Interviewer: A phenylalanine followed by proline, leucine and proline, near the end of the target chain: what does that stretch ask of a binder? The target is an XRE family transcriptional regulator from Actinomycetes, of the helix-turn-helix kind that typically binds DNA, perhaps shown here as a single domain: MPENPSPVKAARSRAGLRQADLAAAVGVSRQTVVSLERGDYAPSVYLAIRIARALSSSVEELFPLPEEH
The binder is a 94-residue minibinder, and the starting design is: SKKEEAEEAEAEAAFAELEKIEKKIAKGTATLAELKEKFAVANKYQMKFSKGKTARSKYNGLRFLRKGVRLYRAIEKLKAKLSGGGKGGKKKNQ

Modelled complex:
């Protein structure tokens, strides 16, 4: 089933970066970016801030909490 | 499992303390030392849960991340107030 892209993947795509480009910009492996783009766990606080800066976004937009009923 | 329940209870207690520090931030009564201490706590638990595979661990990782970011911002803001903006803050960085 197609899924909505994660906020990280969406922001990366809008910035025109490949996964490897983002990984290099924030100092992690490409596999770490793949894992982050699954959108279901958080990086370290420092890494989250670096990602938000690299993508001209915010941590709250990139790593939202799941909604509650 | 008793070990998992104890770990979760520890995490909930830590999260409650982070909620308390946010109230002190809003009142302007948090010190830099308190903010740094709670930032370390938030980062510790975020890192602990960031590698978990359960929905619970993923949720915990996200909530500690967001608390850590708020603390990081509060620390940066307070540091800027104490050191920037003029001559009065220059001697505070020891």
């Amino acid at each position: 089933m197609p899924e909505n892209p994660s906020p990280v993947k969406a922001a990366r795509s809008r910035a025109g970066l490949r996964q490897a480009d983002l990984a290099a910009a924030v100092g992690v492996s490409r596999q770490t970016v793949v894992s982050l783009e699954r959108g279901d766990y958080a990086p370290s606080v420092y890494l989250a801030i670096r990602i938000a800066r690299a993508l001209s976004s915010s941590v709250e937009e990139l790593f939202p909490l799941p909604e509650e009923h | 499992s008793k070990k998992e329940e104890a770990e979760e209870a520890e995490a909930e207690a830590a999260f409650a303390e982070l909620e308390k520090i946010e109230k002190k931030i809003a009142k302007g009564t948090a010190t830099l030392a308190e903010l740094k201490e709670k930032f370390a706590v938030a980062n510790k638990y975020q890192m602990k849960f960031s590698k978990g595979k359960t929905a619970r661990s993923k949720y915990n990782g996200l909530r500690f991340l967001r608390k850590g970011v708020r603390l990081y911002r509060a620390i940066e803001k307070l540091k800027a107030k104490l050191s920037g903006g003029g001559k009065g803050g220059k001697k505070k960085n020891q």

Designer: It offers a greasy, mostly uncharged surface. That phenylalanine is F63, in a loop with P64, L65 and P66. Beside it lie a second loop, G39 to S44, and helix residues including V45, A48, I49, V59 and E60. The starting binder meets them with helices 2 and 3. Everything said here about binding, structures and outcomes alike, is computed, not measured.

Interviewer: Trial 1 changes helix 3 of the binder, where L62 packs against the target's F63. Could you give me your verdict on L62F: a help, a hindrance, or neither?

Designer: A help, by prediction, and a plain one. The binder's L62 touches only F63 of the target, while F62 reaches Y41, A42, F63 and P66. The likely reason is size: a larger aromatic ring covers more of this nonpolar surface. L62F is carried forward as the incumbent.

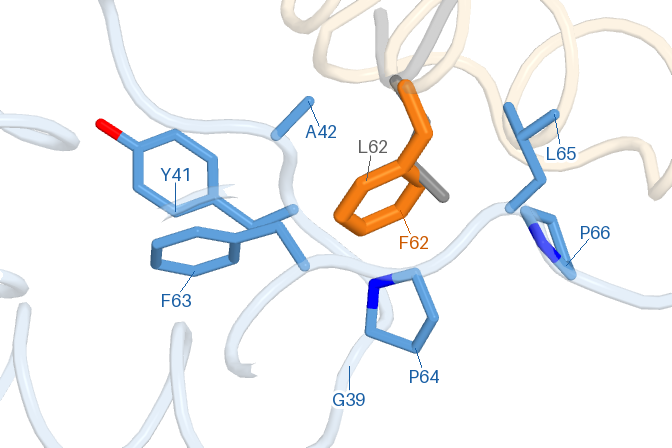
The binder's L62F, with the old side chain in gray, the new one in orange, and target residues G39, Y41, A42, F63, P64, L65 and P66 in blue. In every panel, a dashed line is a polar contact in that particular model; the text follows the consensus of the predictions, so the two can differ.

Interviewer: Trial 2 joins Q46Y in helix 2 to R66E in helix 3. Would one anticipate this variant to bind the target less well than the incumbent?

Designer: Yes, far weaker binding is predicted. In the incumbent, the Q46 side chain hydrogen-bonds to the backbone of the target's A42 and P43, and R66 lies against the target's E60 and L65. With both mutations, no trustworthy placement of the binder emerges. R66E probably sets one negative charge near another, at E60, but the pair can't be separated. The incumbent stays.

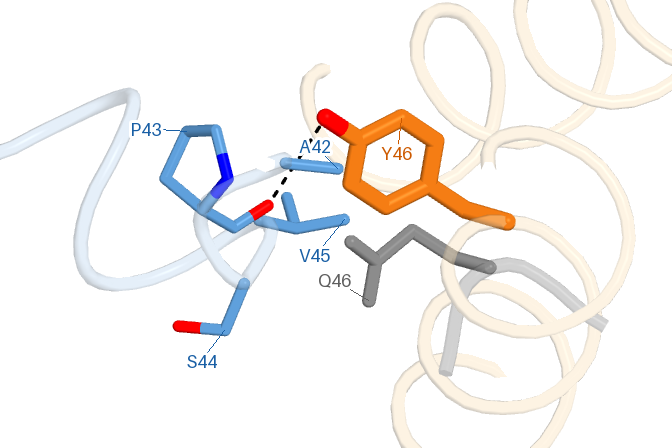
The binder's Q46Y beside target residues A42, P43, S44 and V45.

Interviewer: Trial 3 is L65E+Y72L, both in helix 3. Does it bring about stronger binding than the incumbent's?

Designer: No, predicted binding weakens greatly. The binder's L65 sits among the target's P43, V45, A48, V59 and F63, and Y72 rests on Y46 and I49. The double variant has no reliable modelled pose. A charged glutamate is probably a poor fit for such a nonpolar pocket, though Y72L may share the blame. The incumbent is unchanged.

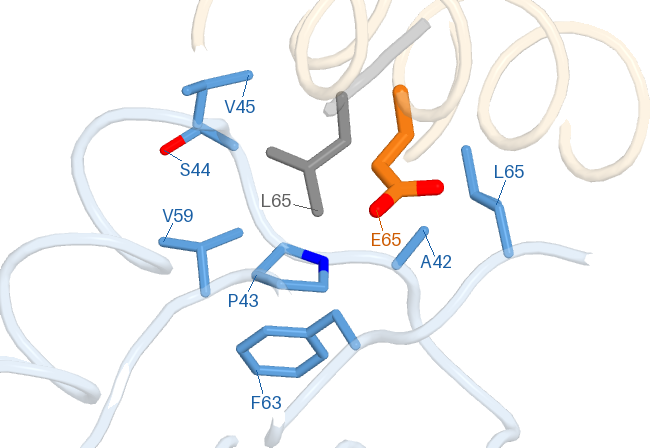
The binder's L65E beside target residues A42, P43, S44, V45, V59, F63 and L65.

Interviewer: Trial 4 is R70K, again in helix 3. Say whether it raises binding.

Designer: It doesn't; predicted binding is about flat. R70 only grazes the target's E60, and K70 makes no lasting contact. Binder residue R66 also loses its packing on the target's L65. Since the positive charge is kept and the original contact is slight, little seems to be at stake. The incumbent stays.

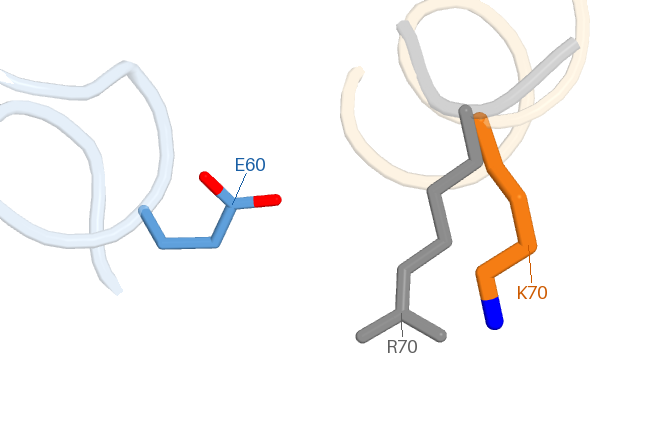
The binder's R70K beside target residue E60.

Interviewer: Trial 5 combines R66K and R73A in helix 3. Can it be regarded as beneficial for engagement of the target?

Designer: No, it is predicted to be detrimental. R66 packs on the target's E60 and L65, whereas K66 keeps only a glancing touch on E60. R73 forms a salt bridge with that same E60, and A73 touches nothing steadily. An uncharged alanine can't replace the salt bridge, which may explain part of the loss; how much belongs to R66K is unknown. The incumbent holds.

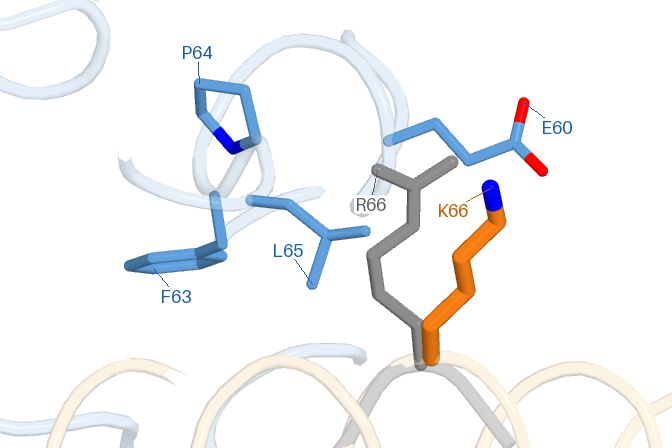
The binder's R66K beside target residues E60, F63, P64 and L65.

Interviewer: Trial 6 returns to helix 2 with Q46R alone. A help, a hindrance, or neither?

Designer: A help, by prediction, and a plain one. The R46 side chain keeps the hydrogen bonds to the backbone of the target's A42 and P43, and also packs on A42, P43 and S44. Elsewhere, the backbone of the binder's S50 gains a hydrogen bond with A42, and V69 and Y72 reach the target's V45. Arginine's greater length probably lets it cover more of the loop while still bonding to it. Q46R joins L62F in the new incumbent.

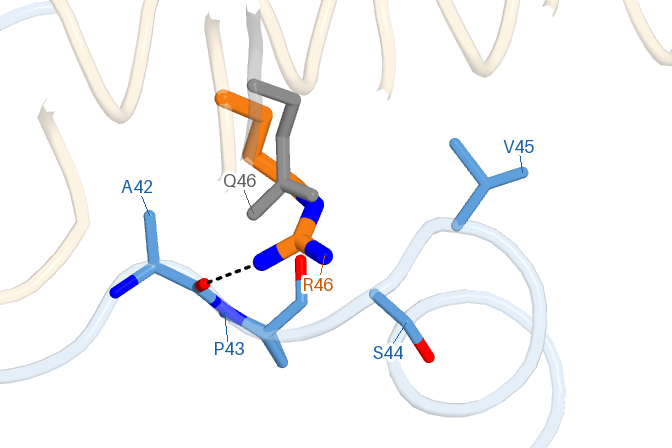
The binder's Q46R beside target residues A42, P43, S44 and V45.

Interviewer: Trial 7 is S50P, one helical turn further along helix 2. Would one anticipate weaker binding than the incumbent's?

Designer: Yes, weaker binding is predicted. S50 packs on the target's A42 and shares a backbone-to-backbone hydrogen bond with it; P50 keeps neither. Proline has less backbone hydrogen-bonding capacity and often disturbs helices, which plausibly accounts for the drop. The incumbent stays.

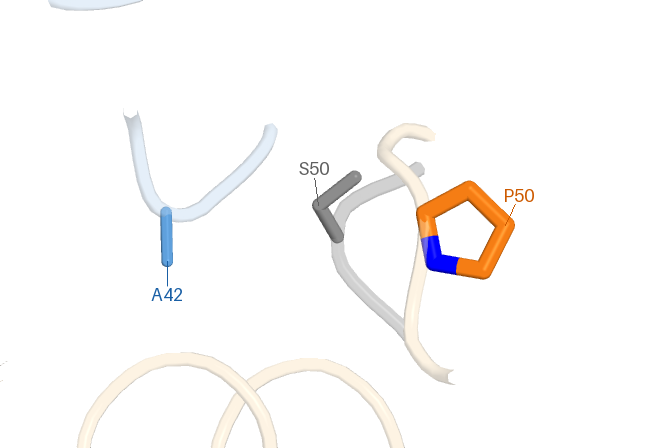
The binder's S50P beside target residue A42.

Interviewer: Trial 8 is F62E+R66K, both in helix 3. Does that bring about stronger binding?

Designer: No, binding is predicted to weaken greatly. F62 covers the target's G39, A42, F63 and P66, but E62 retains only P66. K66 loses R66's packing on E60 and just brushes the target's L65. In helix 2, R46 loses its bond to A42 and S50 loses its backbone bond. New contacts from N43 and M47 don't make up for this. A charged side chain probably suits the greasy loop poorly, but R66K may contribute. The incumbent stays.

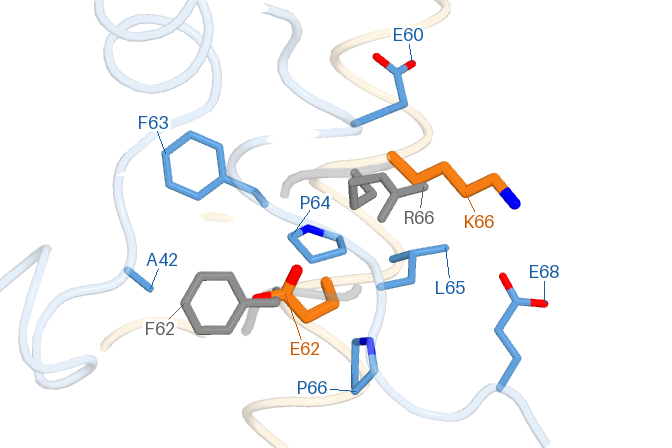
The binder's F62E and R66K beside target residues A42, E60, F63, P64, L65, P66 and E68.

Interviewer: Trial 9 pairs R46H with S50Y in helix 2. Say whether it raises binding.

Designer: It doesn't; it is predicted to lower it greatly. H46 still bonds to the backbone of the target's P43, but no longer to A42. Y50 packs on Y41 and A42, yet the backbone bond at position 50 is gone. So is the salt bridge between the binder's K58 and the target's D40. N43 gains a hydrogen bond to V45's backbone, without rescuing the result. Tyrosine's bulk may disturb the close approach that serine allows, though the two mutations can't be told apart. The incumbent is unchanged.

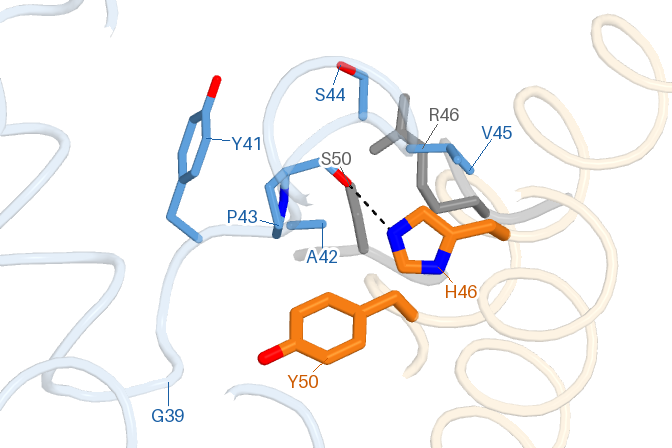
The binder's R46H and S50Y beside target residues G39, Y41, A42, P43, S44 and V45.

Interviewer: Trial 10 is A9K in helix 1 with F62I in helix 3. Can it be regarded as beneficial?

Designer: Yes, it is predicted to be plainly beneficial. Position 9 has no steady target contact before or after. F62 gives up the target's G39 and A42, while I62 packs on F63, L65 and P66. The contacts don't clearly explain the gain, and neither mutation can be credited alone. They do show that a nonpolar side chain at 62 can serve without being aromatic. Both mutations enter the new incumbent.

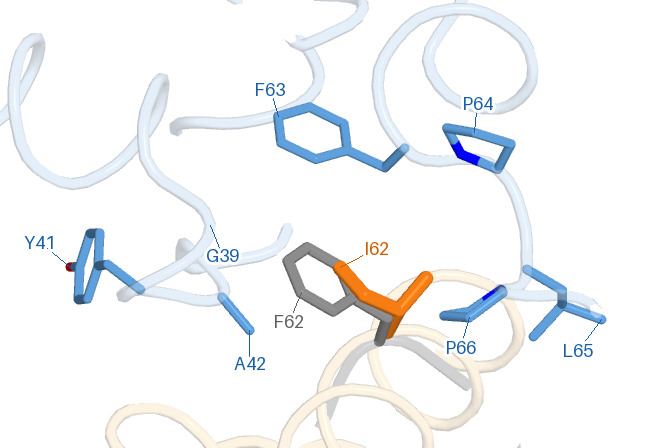
The binder's F62I beside target residues G39, Y41, A42, F63, P64, L65 and P66.

Interviewer: Trial 11 is R46Y in helix 2 plus Y59F in helix 3. Your verdict?

Designer: A hindrance, and a large one by prediction. Y46 still packs on the target's P43 and S44 and bonds to P43's backbone, but loses the bond to A42. F59 keeps Y59's packing on the target's L65 and P66 and adds E68. Meanwhile S50 loses its contacts with A42, and K51 lets go of Y41. Tyrosine lacks arginine's charge and reach, which may matter here, but Y59F isn't cleared. The incumbent stays.

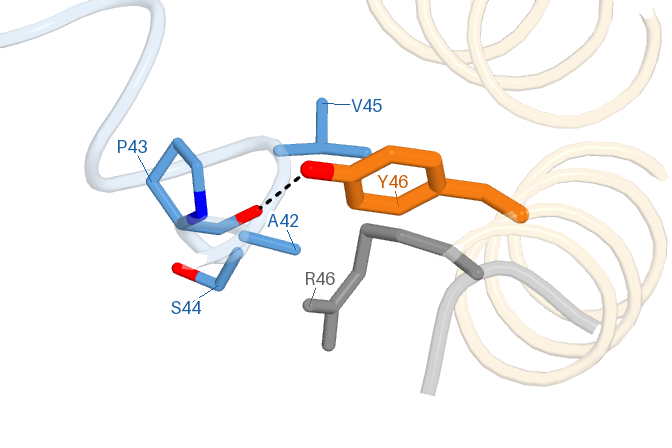
The binder's R46Y beside target residues A42, P43, S44 and V45.

Interviewer: Trial 12 is F39L, near the start of the helix 2 contacts. Would one anticipate weaker binding?

Designer: Yes, weaker binding is predicted. Yet L39 packs on the target's V45 just as F39 does, so the direct contact doesn't explain the drop. The visible losses are elsewhere: S50's backbone bond, K51's packing on Y41, and K58's salt bridge with D40. Why they accompany this mutation is unclear. The incumbent stays.

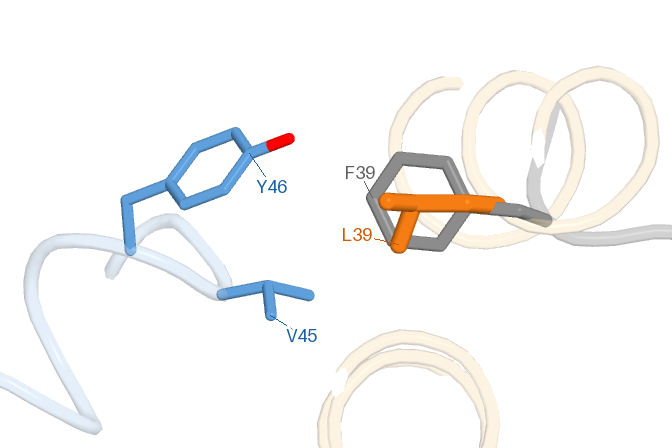
The binder's F39L beside target residues V45 and Y46.

Interviewer: Trial 13 is F39R+L65K, in helices 2 and 3. Does it bring about stronger binding?

Designer: No, predicted binding falls far below the incumbent's, and the model can't place the variant with confidence. F39 packs on the target's V45, and the binder's L65 on P43, V45, A48 and F63. Lysine's charge is probably unwelcome in that nonpolar pocket, though this trial can't separate it from F39R. The incumbent remains.

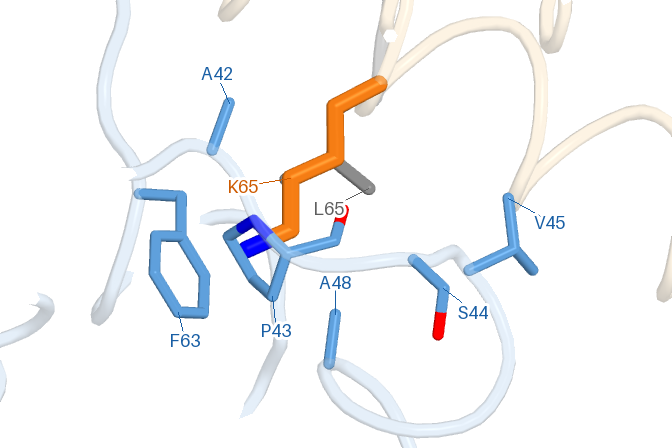
The binder's L65K, laid onto the earlier design's pose, beside target residues A42, P43, S44, V45, A48 and F63.

Interviewer: Trial 14 is F39Q on its own. Say whether it raises binding.

Designer: It doesn't; predicted binding is about level. F39's packing on the target's V45 disappears, and Q39 makes no steady contact, at no visible cost. That contact seems to contribute little. The incumbent isn't replaced.

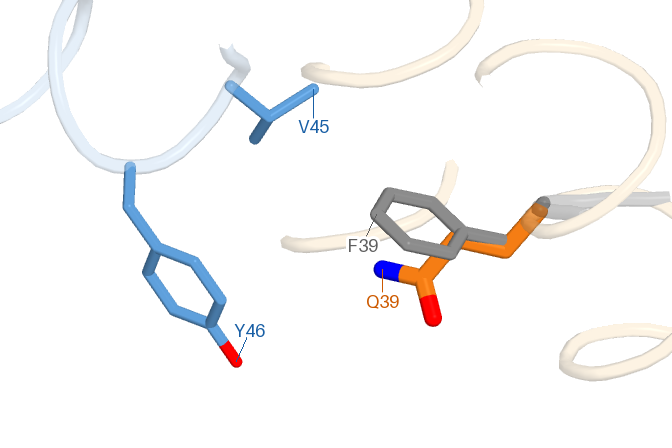
The binder's F39Q beside target residues V45 and Y46.

Interviewer: Trial 15 is L65R alone, in helix 3. Can it be regarded as beneficial?

Designer: No, it is predicted to be highly detrimental. The binder's L65 lies against the target's P43, V45, A48 and F63; with R65, no dependable pose remains. Here a single mutation isolates the position. The likely reason is that a large, charged side chain doesn't belong in a nonpolar pocket. The incumbent stands.

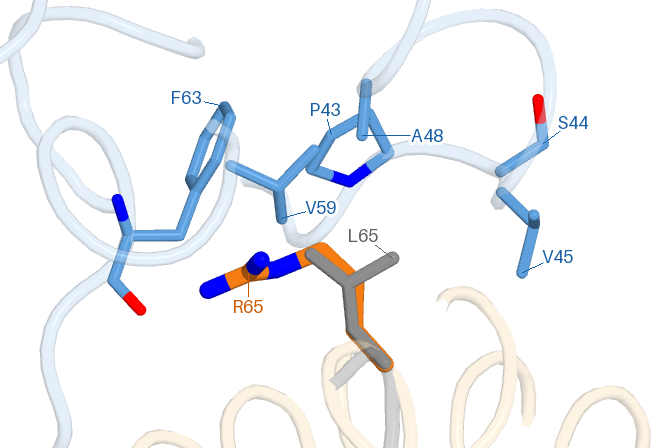
The binder's L65R, laid onto the earlier design's pose, beside target residues P43, S44, V45, A48, V59 and F63.

Interviewer: Trial 16 is R46G in helix 2 with R66M in helix 3. A help, a hindrance, or neither?

Designer: A hindrance, and a large one by prediction. G46 loses all of R46's bonding and packing on the 42–44 loop. R66 hydrogen-bonds to the backbone of the target's F63 and packs on its L65; M66 packs on V59 and E60 instead. S50's backbone bond goes too. Neither replacement has a side chain able to make the lost hydrogen bonds, a plausible cause, but the shares are unknown. The incumbent stays.

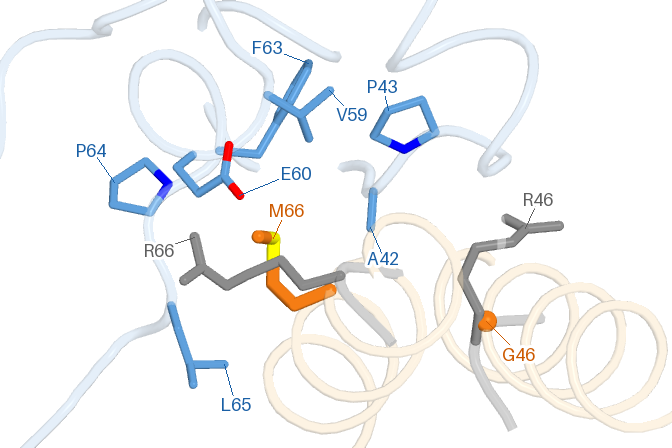
The binder's R46G and R66M beside target residues A42, P43, V59, E60, F63, P64 and L65.

Interviewer: Trial 17 is R63G in helix 3. Would one anticipate weaker binding?

Designer: No, comparable binding is predicted. R63 and G63 alike only skim the target's L65. Around them contacts trade places: the binder's R66 gains a salt bridge with E68, while K58 loses its own with D40. With so little contact at 63, a small effect is unsurprising. The incumbent stays.

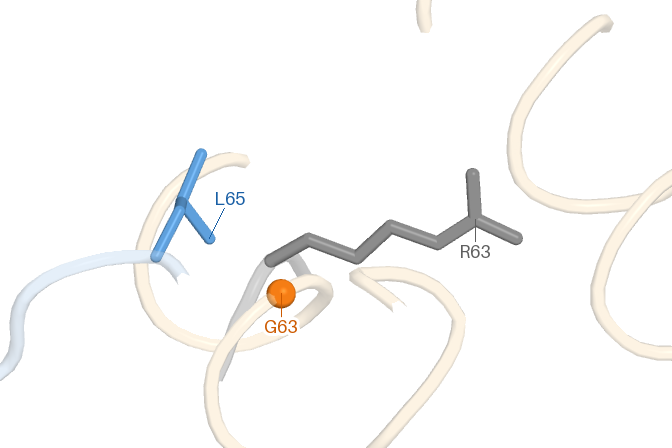
The binder's R63G beside target residue L65.

Interviewer: Trial 18 is F39I in helix 2 with G61H in helix 3. Does it bring about stronger binding?

Designer: No, predicted binding weakens. I39 loses the touch on the target's V45. H61 gains packing on A42 and a hydrogen bond to P43's backbone, but R46 loses its bond to A42 and its packing on P43, and S50 loses its backbone bond. The bulkier histidine may compete for the same loop, though F39I could also contribute. The incumbent stays.

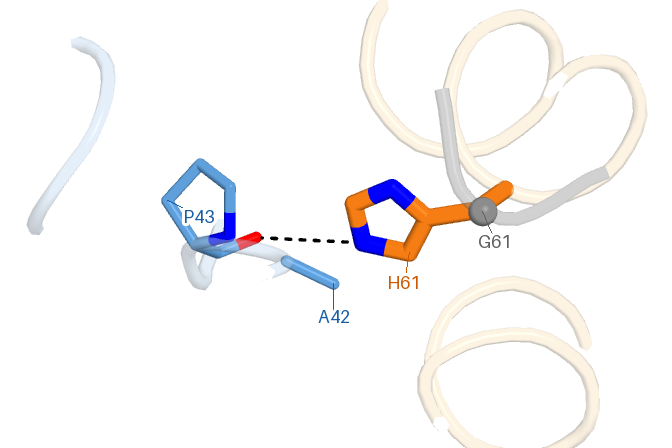
The binder's G61H beside target residues A42 and P43.

Interviewer: Which design stands at the end?

Designer: The one from trial 10. Relative to the start it carries A9K, Q46R and L62I, position 62 having passed through phenylalanine. It is predicted to bind far better than the starting design, with a confidently modelled interface. Its sequence is: SKKEEAEEKEAEAAFAELEKIEKKIAKGTATLAELKEKFAVANKYRMKFSKGKTARSKYNGIRFLRKGVRLYRAIEKLKAKLSGGGKGGKKKNQ

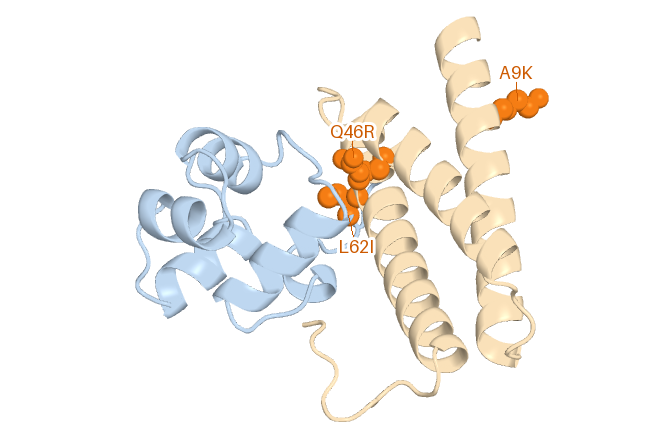
The whole final complex, with the target in pale blue, the binder in pale orange, and the side chains that differ from the start as orange spheres.

Interviewer: So what does this target want from a binder?

Designer: The predictions favor a nonpolar side chain at binder position 65, facing the target's P43, V45, A48 and F63. Every charged replacement there fails badly, including arginine alone. Position 62 should also be nonpolar, against F63 and P66: phenylalanine improves on leucine, and isoleucine does well alongside A9K. Glutamate there fares badly, though only tested with R66K.

At 46, the predictions favor a long side chain that bonds to the backbone of A42 and P43 while covering the loop. Arginine beats glutamine; tyrosine, histidine and glycine appear only in losing pairs. Position 50 favors a small residue that keeps its backbone bond to A42, so proline is best avoided, and tyrosine is suspect.

Near the target's E60, positive charge at 66 and 73 looks useful, but no single mutation proves it. Positions 63 and 70 tolerate the changes tried. Position 39 accepts glutamine but not leucine, for reasons the contacts leave open. Above all, avoid placing charge against the greasy center, and be wary of new contacts that cost the hydrogen bonds to the 42–43 loop.